# Shaping a minibinder against dTDP-4-dehydrorhamnose 3,5-epimerase

The target is dTDP-4-dehydrorhamnose 3,5-epimerase, a bacterial enzyme that helps make the sugar rhamnose. The site combines largely hydrophobic strand residues with loops carrying prolines, aromatic rings and some charged side chains. Our binder is a helical, 68-residue miniprotein.

Target sequence: MNPRAMTTHIDDRGSLTEMLDPRWGWSDDPIVYAYNCTIRPGVVKGWALHLKHQDRYFLVRGELELVLFDVRPQSRTYGQICKFYLSEKKPQIINIPTHVWHADRNIGDVDAMIINFPTIPYDHEKPDKLRLPLDTPLIPHNFGDAVGW

Starting binder: SKEERQFRKARYDILSLFLKKVEEKGGPLSEKERLDIASEVLSKYPGITDENRAKLAKALLEIPYDSQ

Each variant is built from the current lead, the best design so far, and compared with it. Substitutions are always in the binder. Every structure, gain, loss and tie here is a computed estimate, not a measurement.

## 1. D13->L + A59->M

Q: What does D13->L + A59->M do to affinity?

A: It reduces predicted affinity. Beforehand, binder D13 grazes target Y78, while A59 in helix 3 rests against target P137 and L138. Methionine may be too long for that spot, but the variant cannot be placed reliably, so the cause stays open.

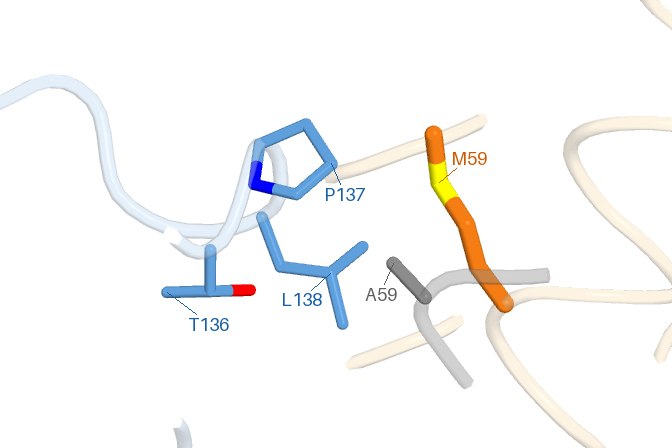
A59->M beside target T136, P137 and L138, with the old side chain gray, the new one orange and target residues blue. In every panel, a dashed line is a polar contact in that particular model; only those that persist from model to model count as bonds in the text.

## 2. L19->I + I63->V

Q: Does L19->I + I63->V tighten or loosen the modelled complex?

A: It tightens the modelled complex and becomes the current lead. In helix 1, L19 touches target L49, L51 and H99, whereas I19 keeps only L49. In the binder's tail loop, V63 meets target L132 just as isoleucine does. Both positions stay hydrophobic, and the contacts don't explain the gain.

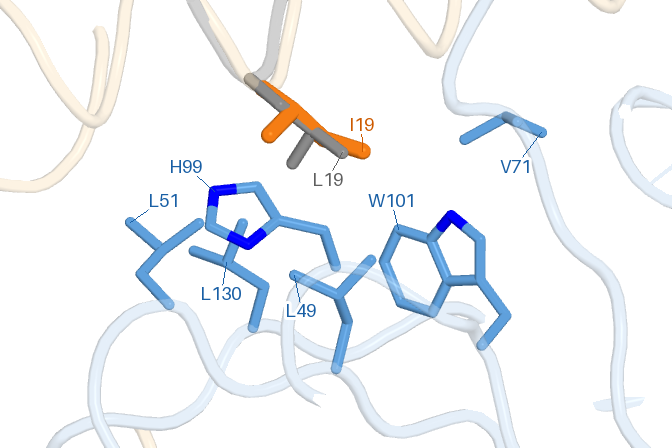
L19->I among target L49, L51, H99 and W101.

## 3. Q68->N

Q: Is Q68->N harmful or helpful to the complex?

A: Neither; it is predicted to be roughly neutral, and the lead stands. The binder's last residue loses a backbone hydrogen bond to target R131 and finds no lasting replacement, suggesting that this bond contributes little.

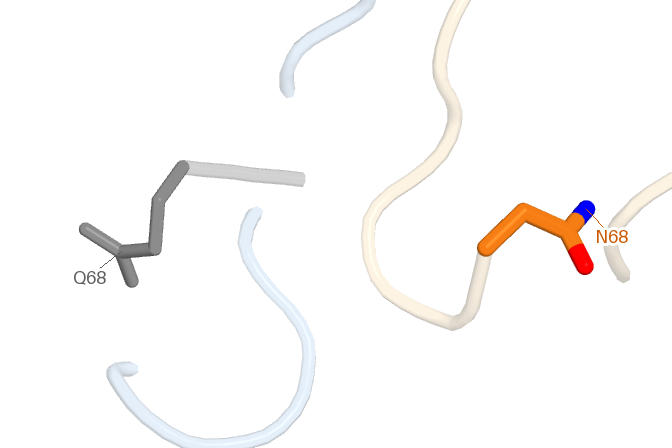
Q68->N, with the old binder overlaid on the new pose and no target residue near enough to draw.

## 4. S67->V

Q: Is S67->V an improvement or a regression?

A: Neither; predicted binding is on par with the lead, which keeps serine. In the tail, S67 skims target Y122, P127, K129 and R131, while valine skims only P127. Such light contact probably leaves little to lose.

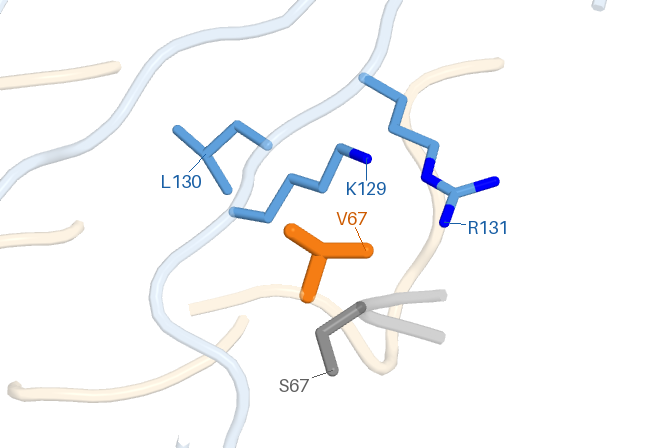
S67->V near target K129, L130 and R131, with the old binder overlaid on the new pose.

## 5. R11->W + V22->Y

Q: Would R11->W + V22->Y make a stronger or weaker candidate?

A: Much weaker, the prediction says, so it is dropped. In helix 1, R11 lies against target L138 and P140. Tryptophan keeps P140 but trades L138 for P137, hydrogen bonding to its backbone. Y22 presses on target L51 and L130, where valine only brushes L51. Meanwhile, binder K55 loses target P137. The bulky rings may disturb the fit, though neither can be blamed alone.

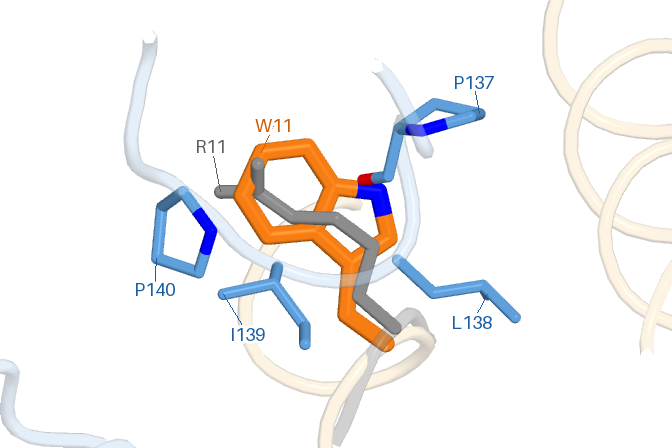
R11->W beside target P137, L138, I139 and P140.

## 6. L15->F + E23->H

Q: How should L15->F + E23->H affect complex formation?

A: Complex formation is predicted to be strongly disfavoured, and the lead stays. In the lead's first helix, L15 sits in a hydrophobic pocket of target F69, V71, W101 and L138, while E23 touches target L51 and hydrogen bonds to H99. The variant has no trustworthy placement, so crowding the pocket and losing that bond are only possible explanations.

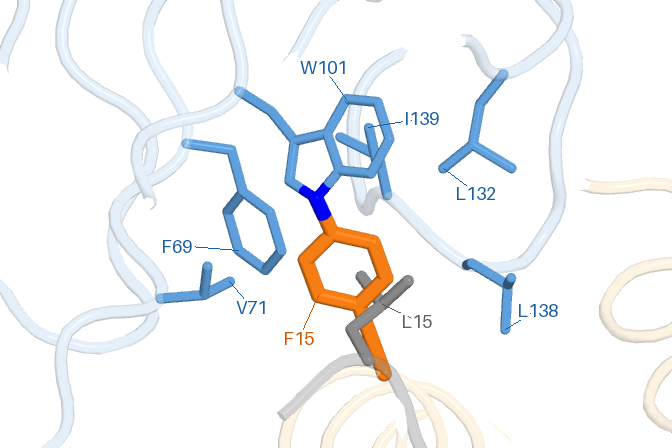
L15->F among target F69, V71, W101 and L138.

## 7. L15->W + E23->V

Q: What happens to affinity with L15->W + E23->V?

A: Predicted affinity falls, and neither substitution is kept. W15 retains leucine's partners, reaches target L132 and hydrogen bonds to the L138 backbone. V23, however, loses target L51 and cannot hydrogen bond to H99. Elsewhere, binder I19 gains target H99 and binder D66 forms a salt bridge with target R131, but binder Y12 leaves target F69. An oversized ring, the missing polar bond, or both may outweigh the additions.

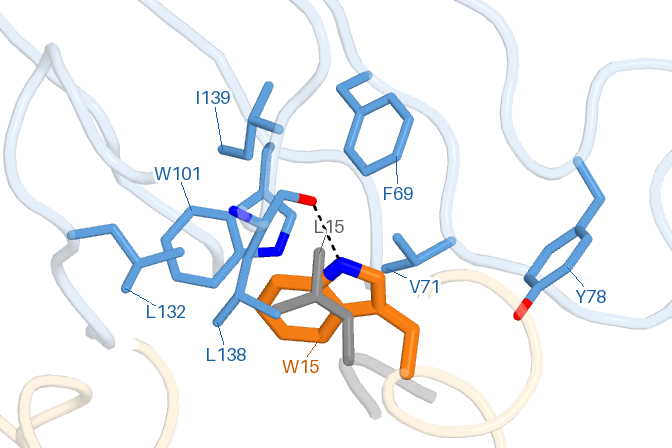
L15->W among target F69, V71, W101, L132 and L138.

## 8. I14->F + K55->E

Q: In the model, is the complex tighter or looser with I14->F + K55->E?

A: It is modelled as looser, so the lead holds. In helix 1, F14 leans on target L138, which isoleucine only grazes. In helix 3, E55 touches target P137 as lysine does, and binder R11 gains a hydrogen bond to that proline's backbone. The charge reversal could matter, but the contacts show no clear cause.

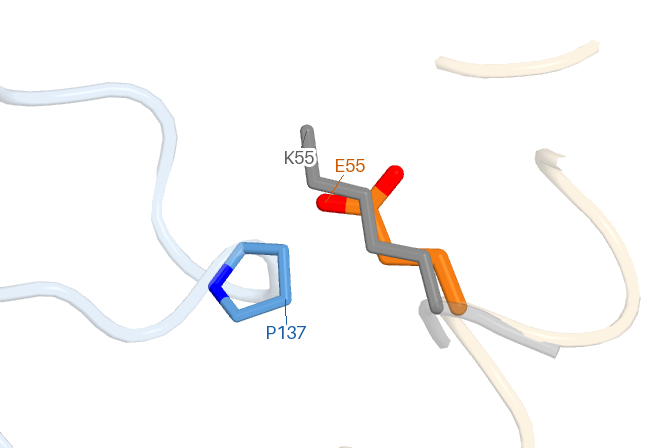
K55->E next to target P137.

## 9. D13->Q + S16->A

Q: Does D13->Q + S16->A help or harm the complex?

A: It is predicted to help, and both substitutions join the current lead. Position 13 in helix 1 sheds its charge and still just brushes target Y78. Position 16 shifts from target P73 to Y78. Binder L15 gains target L132 and binder L56 gains target P137, although binder Y12 loses its hydrogen bond to the target G79 backbone. A less polar face plausibly suits the aromatic ring, but the credit cannot be divided.

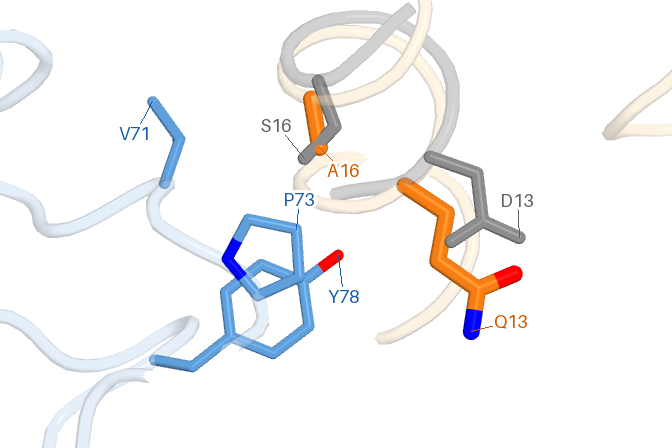
D13->Q + S16->A near target V71, P73 and Y78.

## 10. P64->E

Q: For binding, is P64->E a step forward or back?

A: A large predicted step forward, making this the current lead. In the tail, proline simply rests against target R131. Glutamate forms both a salt bridge and a backbone-to-backbone hydrogen bond with it. Proline has no backbone NH and restricts the chain's shape, so removing it may be what lets the backbones pair. Binder A16, I19 and E62 also gain target P73, L51 and P133, respectively, while binder L15 loses target L132.

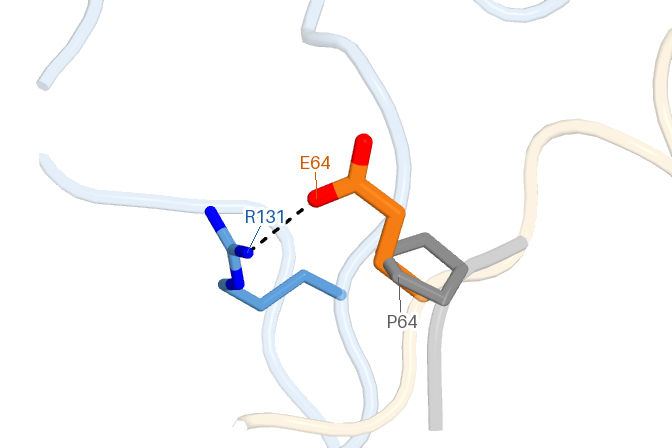
P64->E beside target R131.

## 11. Y65->V

Q: Is the Y65->V variant a stronger or weaker candidate?

A: Neither; it seems equivalent in the prediction, and tyrosine stays. Either side chain at this tail position contacts target L130, so the ring appears dispensable. Binder V63 gains target L130 and the S67 backbone bonds to that of target P127, while binder I19 loses target L51 and H99.

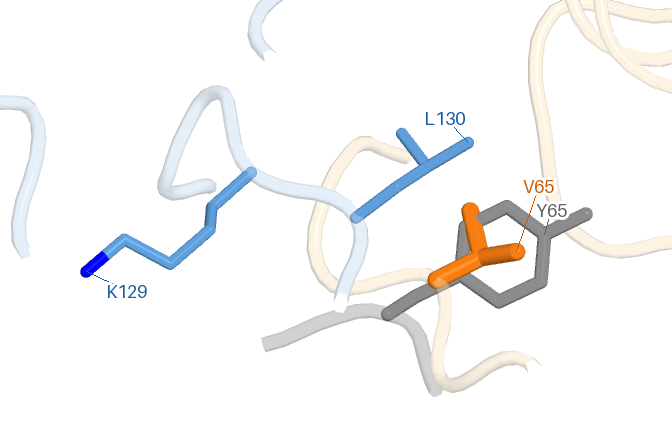
Y65->V beside target K129 and L130.

## 12. D66->Y

Q: What is the forecast for complex formation with D66->Y?

A: It is predicted to be about unaffected, so D66 remains. Tyrosine gives up the salt bridge to target R131 and lies against K126 and P127 instead of P127 and K129. Binder S67 picks up target R131. The backbone hydrogen bond to target K129 survives, and may matter more than this tail residue's charge.

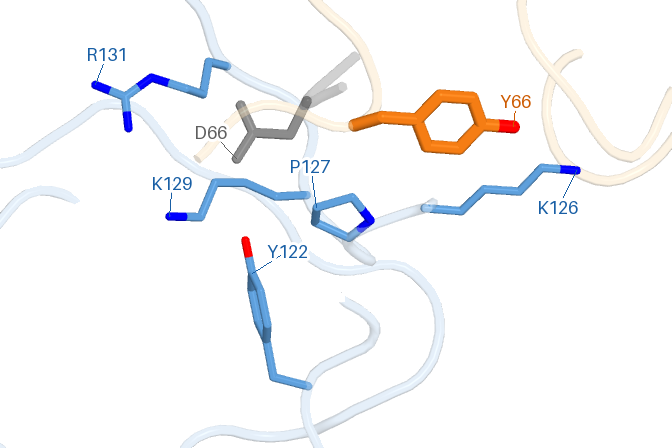
D66->Y near target K126, P127, K129 and R131.

## 13. Y12->I

Q: What does Y12->I do to affinity?

A: It leaves predicted affinity about the same and is not adopted. This helix 1 position keeps target Y78 and G79 but loses F69. Binder I14 and L56 also let go of target L138 and P137, respectively. A smaller side chain apparently covers enough of this patch.

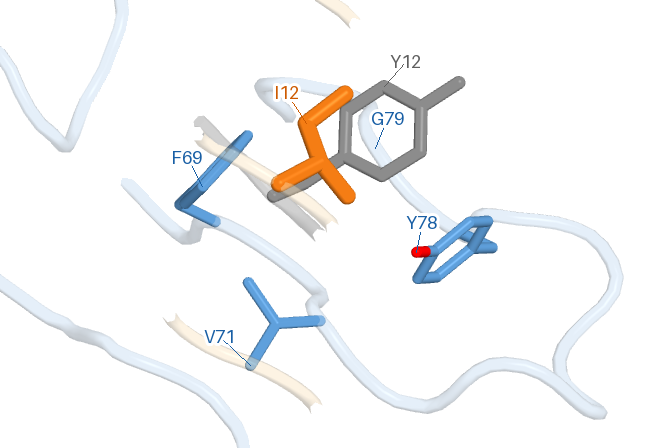
Y12->I near target F69, V71, Y78 and G79.

## 14. Y12->T + E64->Q

Q: Does Y12->T + E64->Q tighten or loosen the complex?

A: Neither; modelled binding is essentially unchanged, and the lead stands. T12 keeps target F69 and Y78 but loses G79. Q64 retains the backbone bond to target R131 without the salt bridge, suggesting that charge is not essential there. Binder I14, A16 and L56 lose target L138, P73 and P137, respectively, at no evident net cost.

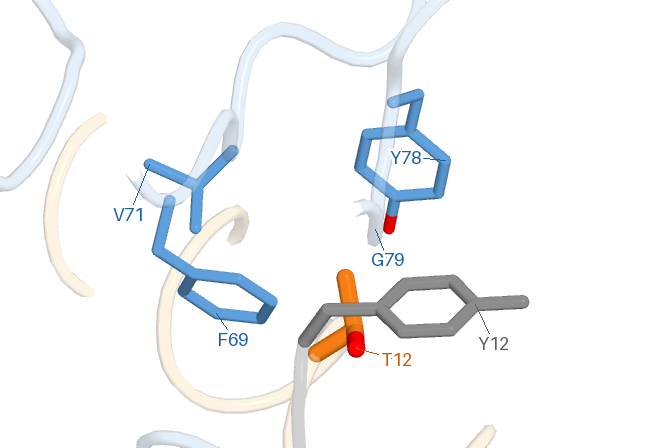
Y12->T near target F69, V71, Y78 and G79.

## 15. A16->L + F18->S

Q: Is A16->L + F18->S helpful or harmful?

A: Very harmful in the prediction, so it is discarded. L16 keeps target P73 but loses Y78, and S18 gives up phenylalanine's faint touch on target L130. Along helix 1, I14, L15 and I19 lose target L138, V71 and L51, respectively. Leucine may wedge the helix outward, and removing phenylalanine may weaken the binder's own packing.

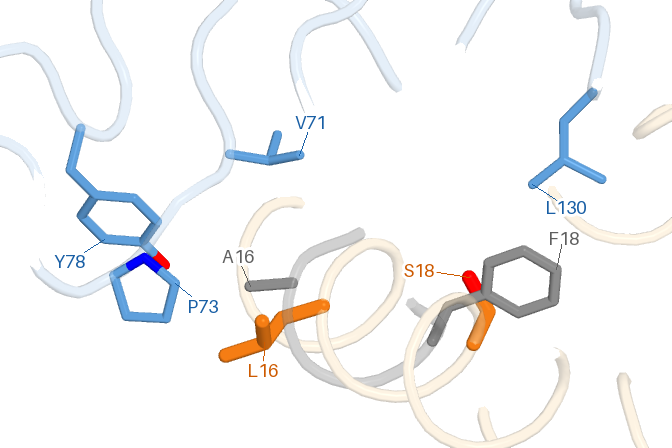
A16->L + F18->S with target V71, P73, Y78 and L130.

## 16. L15->F + A59->G

Q: Is L15->F + A59->G an improvement or a regression?

A: A predicted regression, leaving the lead in place. F15 adds target L132 and I139 to leucine's partners, while G59 only skims target L132, P137 and L138. Binder Y12 regains its bond to target G79 and binder V63 reaches target L130. However, binder A16 loses target P73 and Y78, and binder I14 loses target L138. The ring may displace its neighbours, while glycine removes a packing methyl group and tends to destabilize helices.

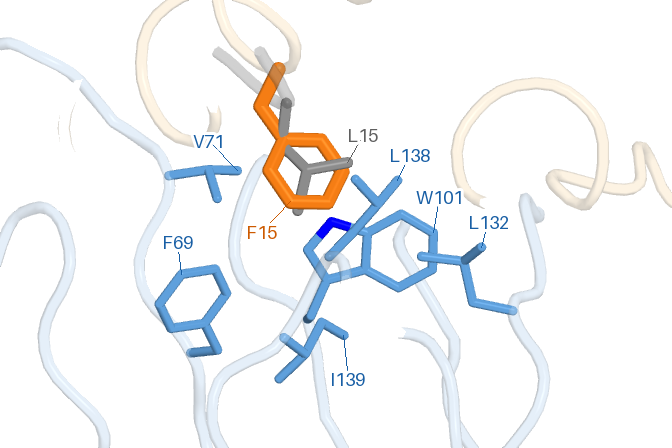
L15->F among target F69, V71, W101, L132, L138 and I139.

## 17. A16->L + E23->Q

Q: Would A16->L + E23->Q bind more strongly or more weakly?

A: More weakly, by prediction, so it is set aside. Q23 preserves glutamate's contacts with target L51 and H99, including the hydrogen bond. L16 again loses target Y78, and binder I14, L15 and I19 lose the same partners as in variant 15. That repetition points toward leucine, though it is never tested alone.

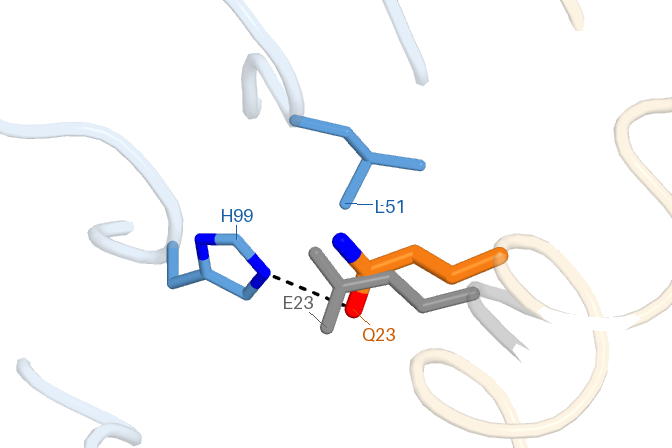
E23->Q beside target L51 and H99.

## 18. E62->M + E64->Q

Q: How should complex formation respond to E62->M + E64->Q?

A: It is predicted to stay about level, and the lead is retained. M62 in helix 3 touches target P133 as glutamate does, and Q64 again keeps the backbone bond to target R131 while losing the salt bridge. Binder A16 trades target P73 for V71. Binder I19 and V22 gain target W101 and L130, while binder R11 and I14 lose target P140 and L138. These shifts may roughly cancel.

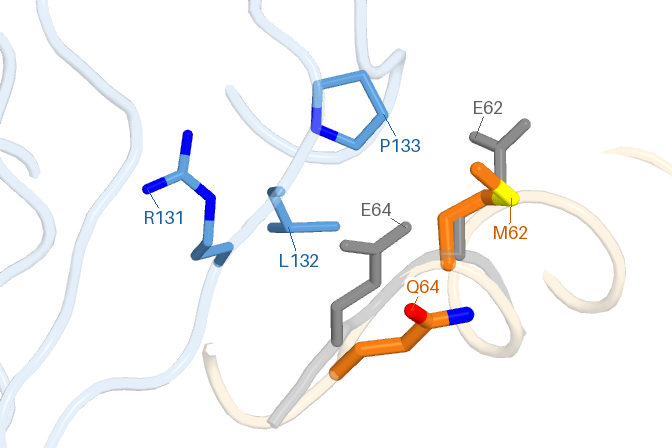
E62->M + E64->Q beside target R131, L132 and P133.

## What this target wants from a binder

The best design is variant 10, which carries D13->Q + S16->A + L19->I + I63->V + P64->E. It is predicted to bind far better than the start, with a confidently modelled interface.

Final binder: SKEERQFRKARYQILALFIKKVEEKGGPLSEKERLDIASEVLSKYPGITDENRAKLAKALLEVEYDSQ

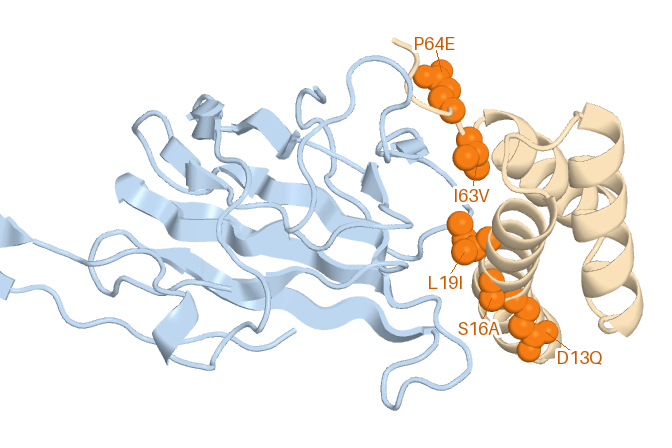
The whole final complex, with the target pale blue, the binder pale orange and side chains that differ from the start as orange spheres.

In helix 1, the predictions favor modest hydrophobic side chains: L15 in the pocket of target F69, V71, W101 and L138, a small A16 against target P73 and Y78, and I19 beside target L49, L51 and H99. Binder E23 supplies a hydrogen bond to target H99, and binder R11 lies along target L138 and P140. In helix 3, A59 fits against target P137 and L138.

In the tail, they favor a hydrophobic V63 against target L132 and a backbone able to pair with target R131 and K129 through binder positions 64 and 66. Glutamate clearly beats proline at 64, yet the salt bridges at 64 and 66 each appear dispensable. Binder positions 12, 62, 65, 67 and 68 tolerate the replacements tried.

The main thing to avoid appears to be extra bulk on helix 1. Every variant introducing an aromatic residue at 11, 14, 15 or 22, or leucine at 16, fares worse in the predictions, as do both that replace A59. All carry a second substitution, so individual blame remains an inference. Several also add contacts, a reminder that touching more of this target need not improve predicted binding.